A glutamate beside a proline, an acidic group next to a nonpolar ring, marks this site on Rv2179c, a 3'-5' exoribonuclease of Mycobacterium tuberculosis. The binder is a nanobody, numbered sequentially rather than by an antibody scheme. All structures and outcomes here are a model's predictions, plausible but untested by experiment.

Target: MRYFYDTEFIEDGHTIELISIGVVAEDGREYYAVSTEFDPERAGSWVRTHVLPKLPPPASQLWRSRQQIRLDLEEFLRIDGTDSIELWAWVGAYDHVALCQLWGPMTALPPTVPRFTRELRQLWEDRGCPRMPPRPRDVHDALVDARDQLRRFRLITSTDDAGRGAAR

Starting binder: EVQLVESGGGVVQPGGSLRLSCAASGFTFRKHWMSWVRQAPGKGPEWVSSISKKGSFIMYADSVKGRFTISRDNSKNTLYLQMNSLRPEDTALYYCAKDIPWQQPSERSSQGTLVTVSS

This is the structural model for those sequences.
């Protein structure tokens, strides 16, 4: 099963602190949560302007501890199932760190969870930078961005239905 | 032990104002988010507002946005809620909570302060 995800986070050049995560499965399932544990006083002006105003209210039940987000993702990714898991993100190096830190060090990552995220930008470049539709107006919302990544993946691969060997 | 003591409730006319206070002890107040929650008679708890450790990030329920103002004074270990333009639907028991609330009455460590808005 392919999963497309995005995160919003606080980053200071030393640590990455998760704010929110959105995950969209190729079968249409969606997950979104906001961490109760990030420190908004550590946010720089960019995060304060573009990320924090888009967070949902706590009454929405979307605000969860890092432990609860980890347990939710174990269920959502079906880590105990028989299907392989593929993780995809756009420019996803920091997103991968933010995701994996939910389990602690990399050695605590469940065996069925991939130790890398596949890079959607790399796939796009390998296919000759095909024209993409404009980004949604609600950028910097992790779920909106995750939906857009699945949409982009489908557009990039739509002319390659017989050429499955080109994707790694 | 965590102790939260609310005050400032009372009976007011529609359109009136009240200022609630929450005195906190038993924990390092400045290291925690603080929240206001209300519970109307016969209803479940409703989140009202939350404020970050230093007050740099504030959230309000849509039902109170523009009318209520949360604030805190970390030197006095006190949380505030300024309530303006009060409506009959704001009638509830108001209580403060340590951290971002889970809207669960079992986590309430205080009796709250009653606000009644009626003509």
């Amino acid at each position: 099963m392919r999963y497309f995800y995005d995160t919003e986070f606080i980053e200071d050049g030393h640590t990455i602190e998760l704010i929110s995560i959105g995950v969209v499965a190729e079968d249409g399932r969606e997950y979104y949560a906001v961490s109760t544990e990030f420190d908004p006083e550590r946010a720089g002006s960019w995060v304060r302007t573009h990320v924090l105003p888009k967070l949902p209210p706590p009454a929405s039940q979307l605000w969860r501890s890092r432990q609860q987000i980890r347990l939710d993702l174990e269920e959502f990714l079906r880590i105990d199932g028989t299907d392989s898991i593929e993780l995809w993100a756009w420019v996803g190096a920091y997103d991968h760190v933010a995701l994996c830190q939910l389990w602690g060090p990399m050695t605590a990552l469940p065996p069925t969870v991939p130790r890398f995220t596949r890079e959607l930008r790399q796939l796009w470049e390998d296919r000759g930078c095909p024209r993409m539709p404009p980004r949604p107006r609600d950028v910097h919302d992790a779920l909106v961005d995750a939906r857009d990544q699945l949409r982009r993946f489908r557009l990039i691969t739509s002319t390659d239905d017989a050429g499955r060997g080109a994707a790694r | 032990e965590v102790q939260l003591v609310e005050s400032g409730g009372g009976v007011v006319q529609p359109g009136g104002s009240l200022r609630l206070s929450c005195a906190a002890s038993g924990f390092t107040f400045r290291k925690h988010w603080m929240s206001w929650v209300r519970q109307a008679p016969g209803k479940g708890p409703e989140w009202v507002s939350s404020i970050s450790k230093k007050g740099s990030f504030i959230m309000y329920a849509d039902s109170v946005k523009g009318r209520f103002t949360i604030s805190r004074d970390n030197s006095k270990n006190t949380l505030y809620l300024q309530m303006n333009s009060l409506r009959p639907e704001d009638t509830a028991l108001y209580y403060c909570a340590k951290d971002i609330p889970w809207q669960q009455p079992s986590e309430r460590s205080s009796q709250g302060t009653l606000v009644t808005v009626s003509s």

The glutamate is the target's Glu41, hydrogen-bonded by binder Ser52, Lys54, Gly55 and Ser56. Its neighbour Pro40 meets binder Trp33 and Phe57, while target Pro58 and Trp63 support binder Met59 and Ile100. This is the first working design.

Consider first binder lysine 53 to tyrosine, phenylalanine 57 to isoleucine and isoleucine 100 to methionine. Together they hurt predicted binding. Previously Lys53 grazed target Glu41, Phe57 covered target Pro40 and Leu52, and Ile100 met target Pro58 and Trp63. The mutant cannot be placed reliably, and no single edit can be blamed.

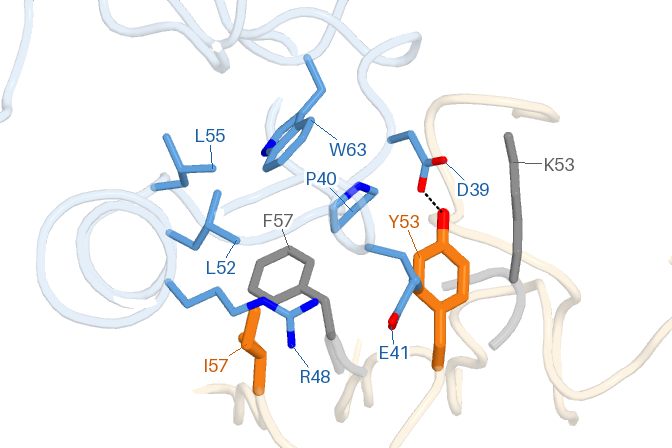
Phenylalanine 57 to isoleucine and lysine 53 to tyrosine, old side chains gray and new orange, with target Pro40, Glu41 and Leu52 in blue. Only one of the repeated predictions is pictured each time, with dashes for its possible hydrogen bonds; the text counts only contacts that most of the models share.

Phenylalanine 57 to methionine on the binder: predicted binding is up, and this mutant becomes the working design. Both side chains touch target Pro40 and Leu52, so the gain may reflect fit, a flexible chain following this nonpolar patch better than a rigid ring.

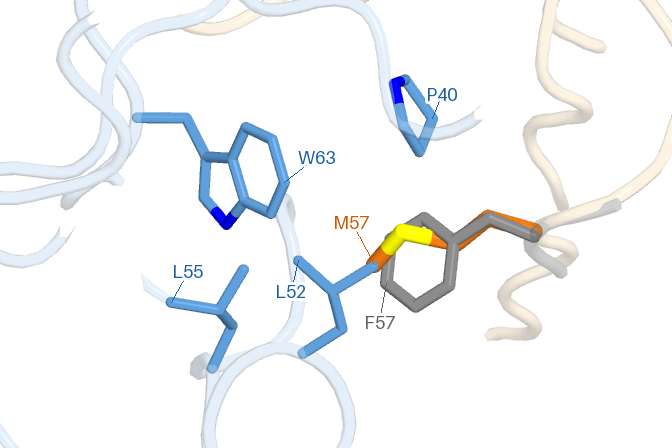
Phenylalanine 57 to methionine, with target Pro40 and Leu52.

Carrying tryptophan 102 to glycine, the binder is expected to roughly match the working design, which stays unchanged. Packing against target Gln61, Arg64 and Gln68 gives way to a backbone-to-backbone hydrogen bond with target Pro58, and the binder shifts. Loss and gain may cancel.

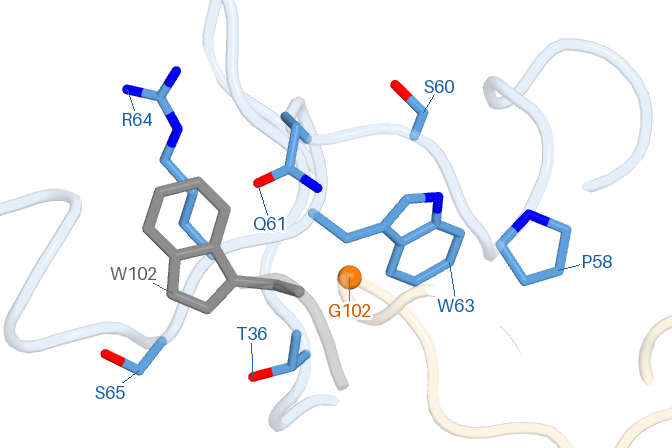
Tryptophan 102 to glycine, with target Pro58, Gln61 and Arg64.

Modelled binding after isoleucine 100 to glutamine is weaker. Isoleucine rests on target Pro58 and Trp63, whereas glutamine only brushes target Thr36. A polar amide probably suits those rings less than a hydrocarbon does.

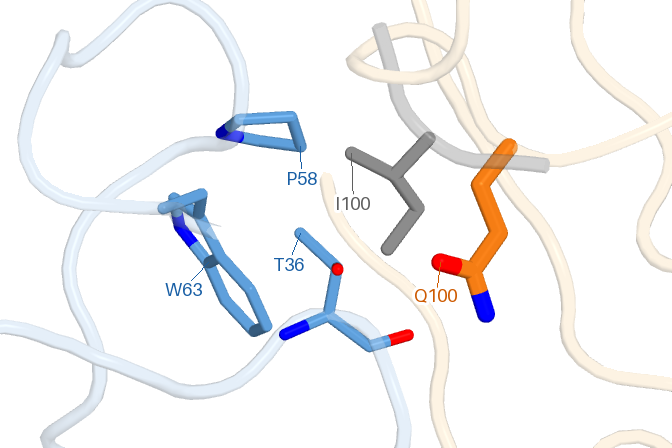
Isoleucine 100 to glutamine, with target Thr36, Pro58 and Trp63.

With methionine 57 to valine in place, predicted binding falls sharply. The mutant has no dependable bound position. Valine, short and branched near the backbone, may be unable to span target Pro40 and Leu52 as methionine does.

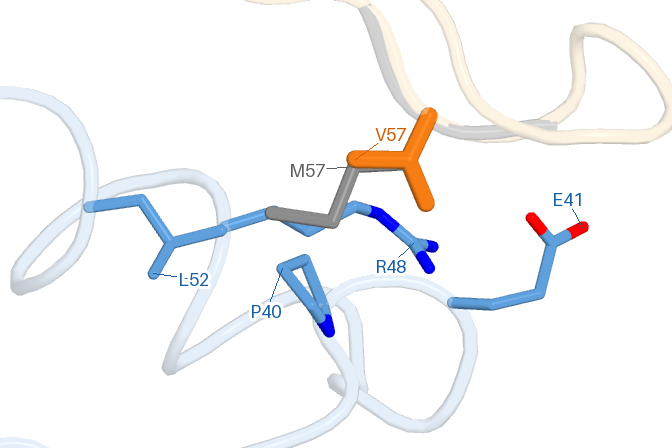
Methionine 57 to valine, with target Pro40 and Leu52, the old binder overlaid on the new pose.

Tryptophan 33 to phenylalanine, methionine 57 to tryptophan and proline 101 to arginine: probably a worse binder in the model, and not kept. Phe33 still meets target Pro40, Trp57 adds target Trp63, and Arg101 skims target Pro58. Binder Ser56 loses some contact with target Glu41 and bonds to target Arg48. The edits' effects cannot be separated here.

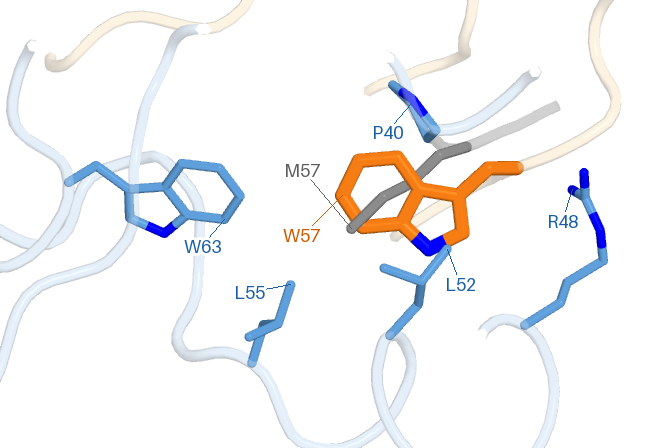
Methionine 57 to tryptophan, with target Pro40, Arg48, Leu52 and Trp63.

Now take serine 52 to asparagine. It hurts predicted binding. Serine lies against target Pro40 and hydrogen-bonds to target Glu41; asparagine hardly reaches the glutamate, and the binder sits differently. The larger amide apparently cannot replace a compact hydroxyl.

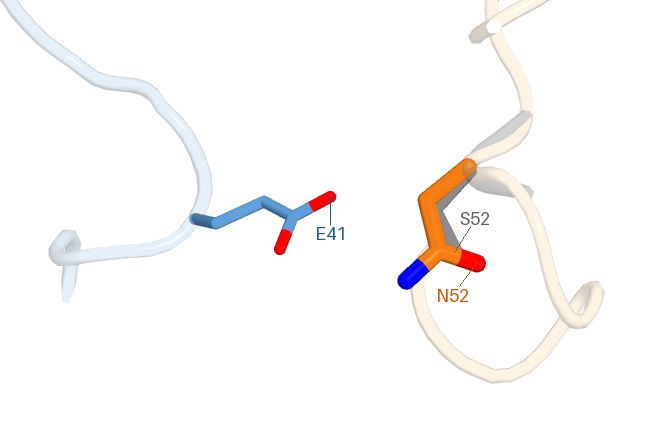
Serine 52 to asparagine, with target Glu41, the old binder overlaid on the new pose.

Lysine 54 to glycine on the binder: computed binding is slightly up, and the edit is carried forward. Packing against target Glu41 goes, but the backbone hydrogen bond survives, suggesting that the main chain matters more here than a positive charge. Binder Trp33 also gains contact with target Phe38 and Trp63.

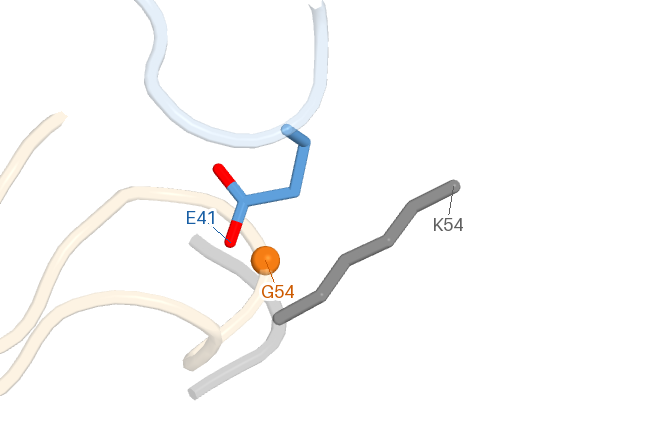
Lysine 54 to glycine, with target Glu41.

Carrying methionine 57 to tryptophan alone, the binder forms a weaker predicted interaction than the working design. The ring keeps target Pro40 and Leu52 and trades target Phe38 for Pro53. Binder Trp33 loses target Phe38 and Trp63, so the bulk may disturb neighbouring packing.

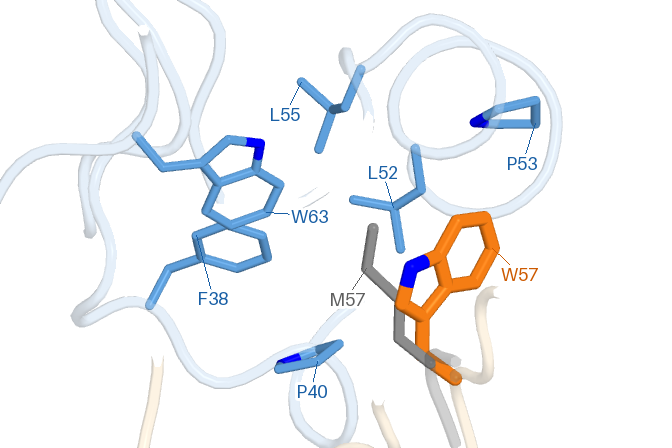
Methionine 57 to tryptophan, with target Phe38, Pro40, Leu52 and Pro53.

Expected binding after tryptophan 33 to tyrosine, methionine 57 to leucine and tryptophan 102 to isoleucine is weaker. Tyr33 retains the hydrogen bond to target Phe38's backbone, but it and Leu57 pack only against target Pro40. Position 102 exchanges target Trp63, Arg64 and Gln68 for Ser65. A new salt bridge from binder Lys53 to target Asp39 seemingly fails to offset the sparser packing.

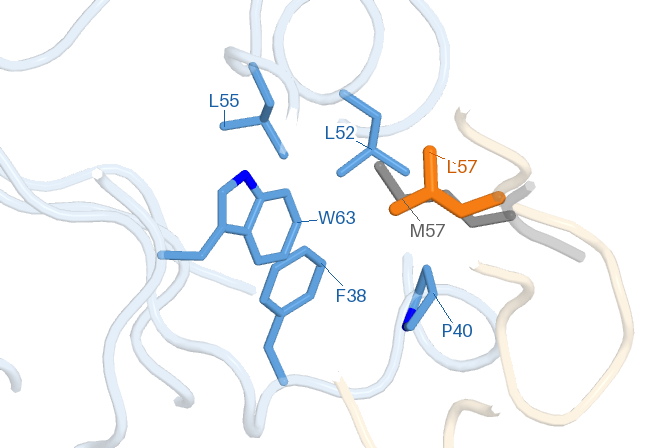
Methionine 57 to leucine, with target Phe38, Pro40 and Leu52.

With proline 101 to arginine in place, modelled binding stays about level, and proline is retained. Neither residue steadily touches the target, which may explain the indifference, although binder Trp102 changes some partners.

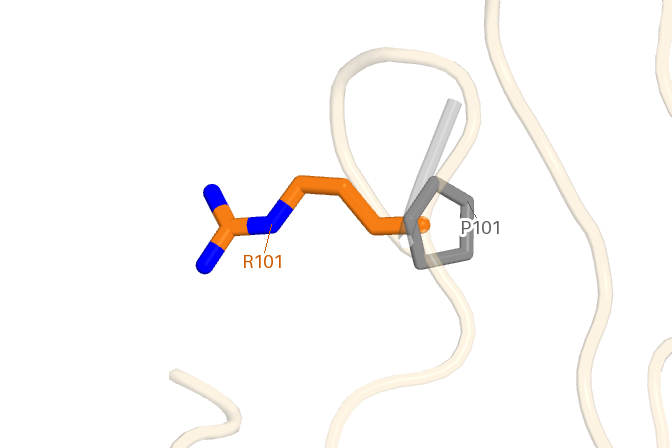
Proline 101 to arginine, with no target residue near enough to draw.

Methionine 57 to tryptophan, tryptophan 102 to glycine and glutamine 104 to lysine: by prediction, a far worse binder. Gln104 had no lasting contact, but Met57 and Trp102 both pressed against the target. Disturbing both supports may be too much, though the mutant yields no trustworthy complex to inspect.

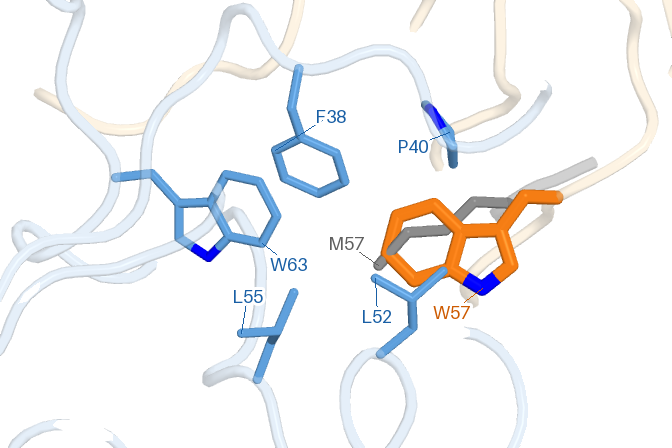
Methionine 57 to tryptophan, with target Phe38, Pro40 and Leu52.

Turn to arginine 30 to serine, tryptophan 33 to phenylalanine and tryptophan 102 to glycine. Together they greatly help predicted binding, giving a new working design. Position 30 has no steady contact before or after, and Phe33 gives up tryptophan's contacts with target Phe38, Pro40 and Trp63. Gly102 replaces side-chain packing with the backbone hydrogen bond to target Pro58. Binder Pro101 now meets target Trp63, while binder Ile100 leaves target Pro58. Shrinking both tryptophans may let the loop settle closer, but glycine alone was neutral earlier, so the credit belongs to the combination.

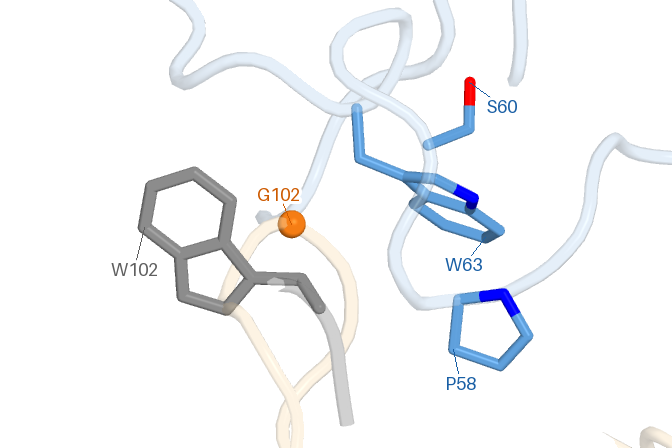
Tryptophan 102 to glycine, with target Pro58 and Trp63, the old binder overlaid on the new pose.

Methionine 59 to tryptophan on the binder: predicted binding is down. Methionine touches target Leu55 and Pro58. Tryptophan hydrogen-bonds to the target backbone at Leu55 and Pro56 and covers target Pro56 through Pro58 and Trp63. Yet binder Trp47 loses target Pro58, and binder Ser52 loses target Pro40 and Glu41. The local gain appears to cost more elsewhere.

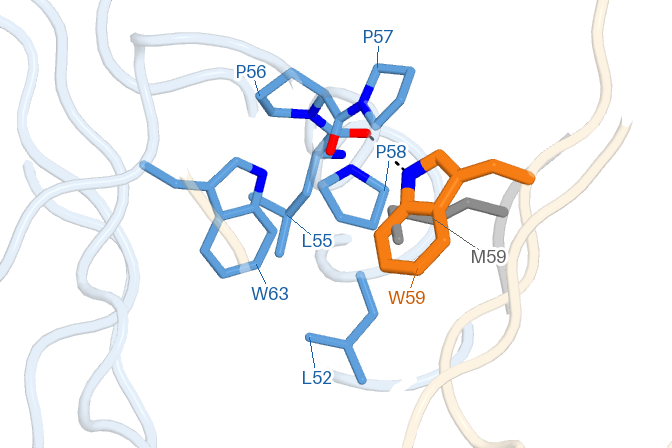
Methionine 59 to tryptophan, with target Leu55, Pro56, Pro58 and Trp63.

The best design carries arginine 30 to serine, tryptophan 33 to phenylalanine, lysine 54 to glycine, phenylalanine 57 to methionine and tryptophan 102 to glycine. It is predicted to bind far better than the start, with moderate confidence in its interface.

Final binder: EVQLVESGGGVVQPGGSLRLSCAASGFTFSKHFMSWVRQAPGKGPEWVSSISKGGSMIMYADSVKGRFTISRDNSKNTLYLQMNSLRPEDTALYYCAKDIPGQQPSERSSQGTLVTVSS

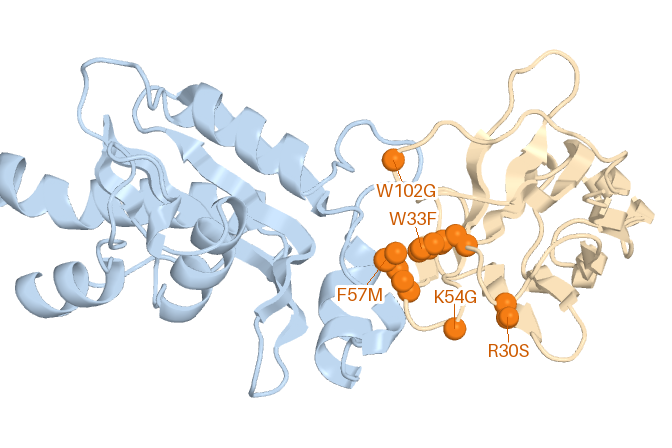
The final complex, target pale blue and binder pale orange, with side chains changed from the start as orange spheres.

The predictions favor a binder that surrounds target Glu41 with small hydrogen-bonding groups: serines at 52 and 56, and backbone at 54, where glycine suffices. Against target Pro40, Leu52 and Trp63 they favor flexible, unbranched methionine at 57. Around target Pro58 they favor nonpolar packing from binder Trp47, Met59 and Pro101, plus a backbone bond from Gly102, in company with Phe33 and Ser30. They disfavor valine or tryptophan at 57, asparagine at 52, glutamine at 100 where it faces the target's rings, and bulk at 59 that adds contacts at its neighbours' expense.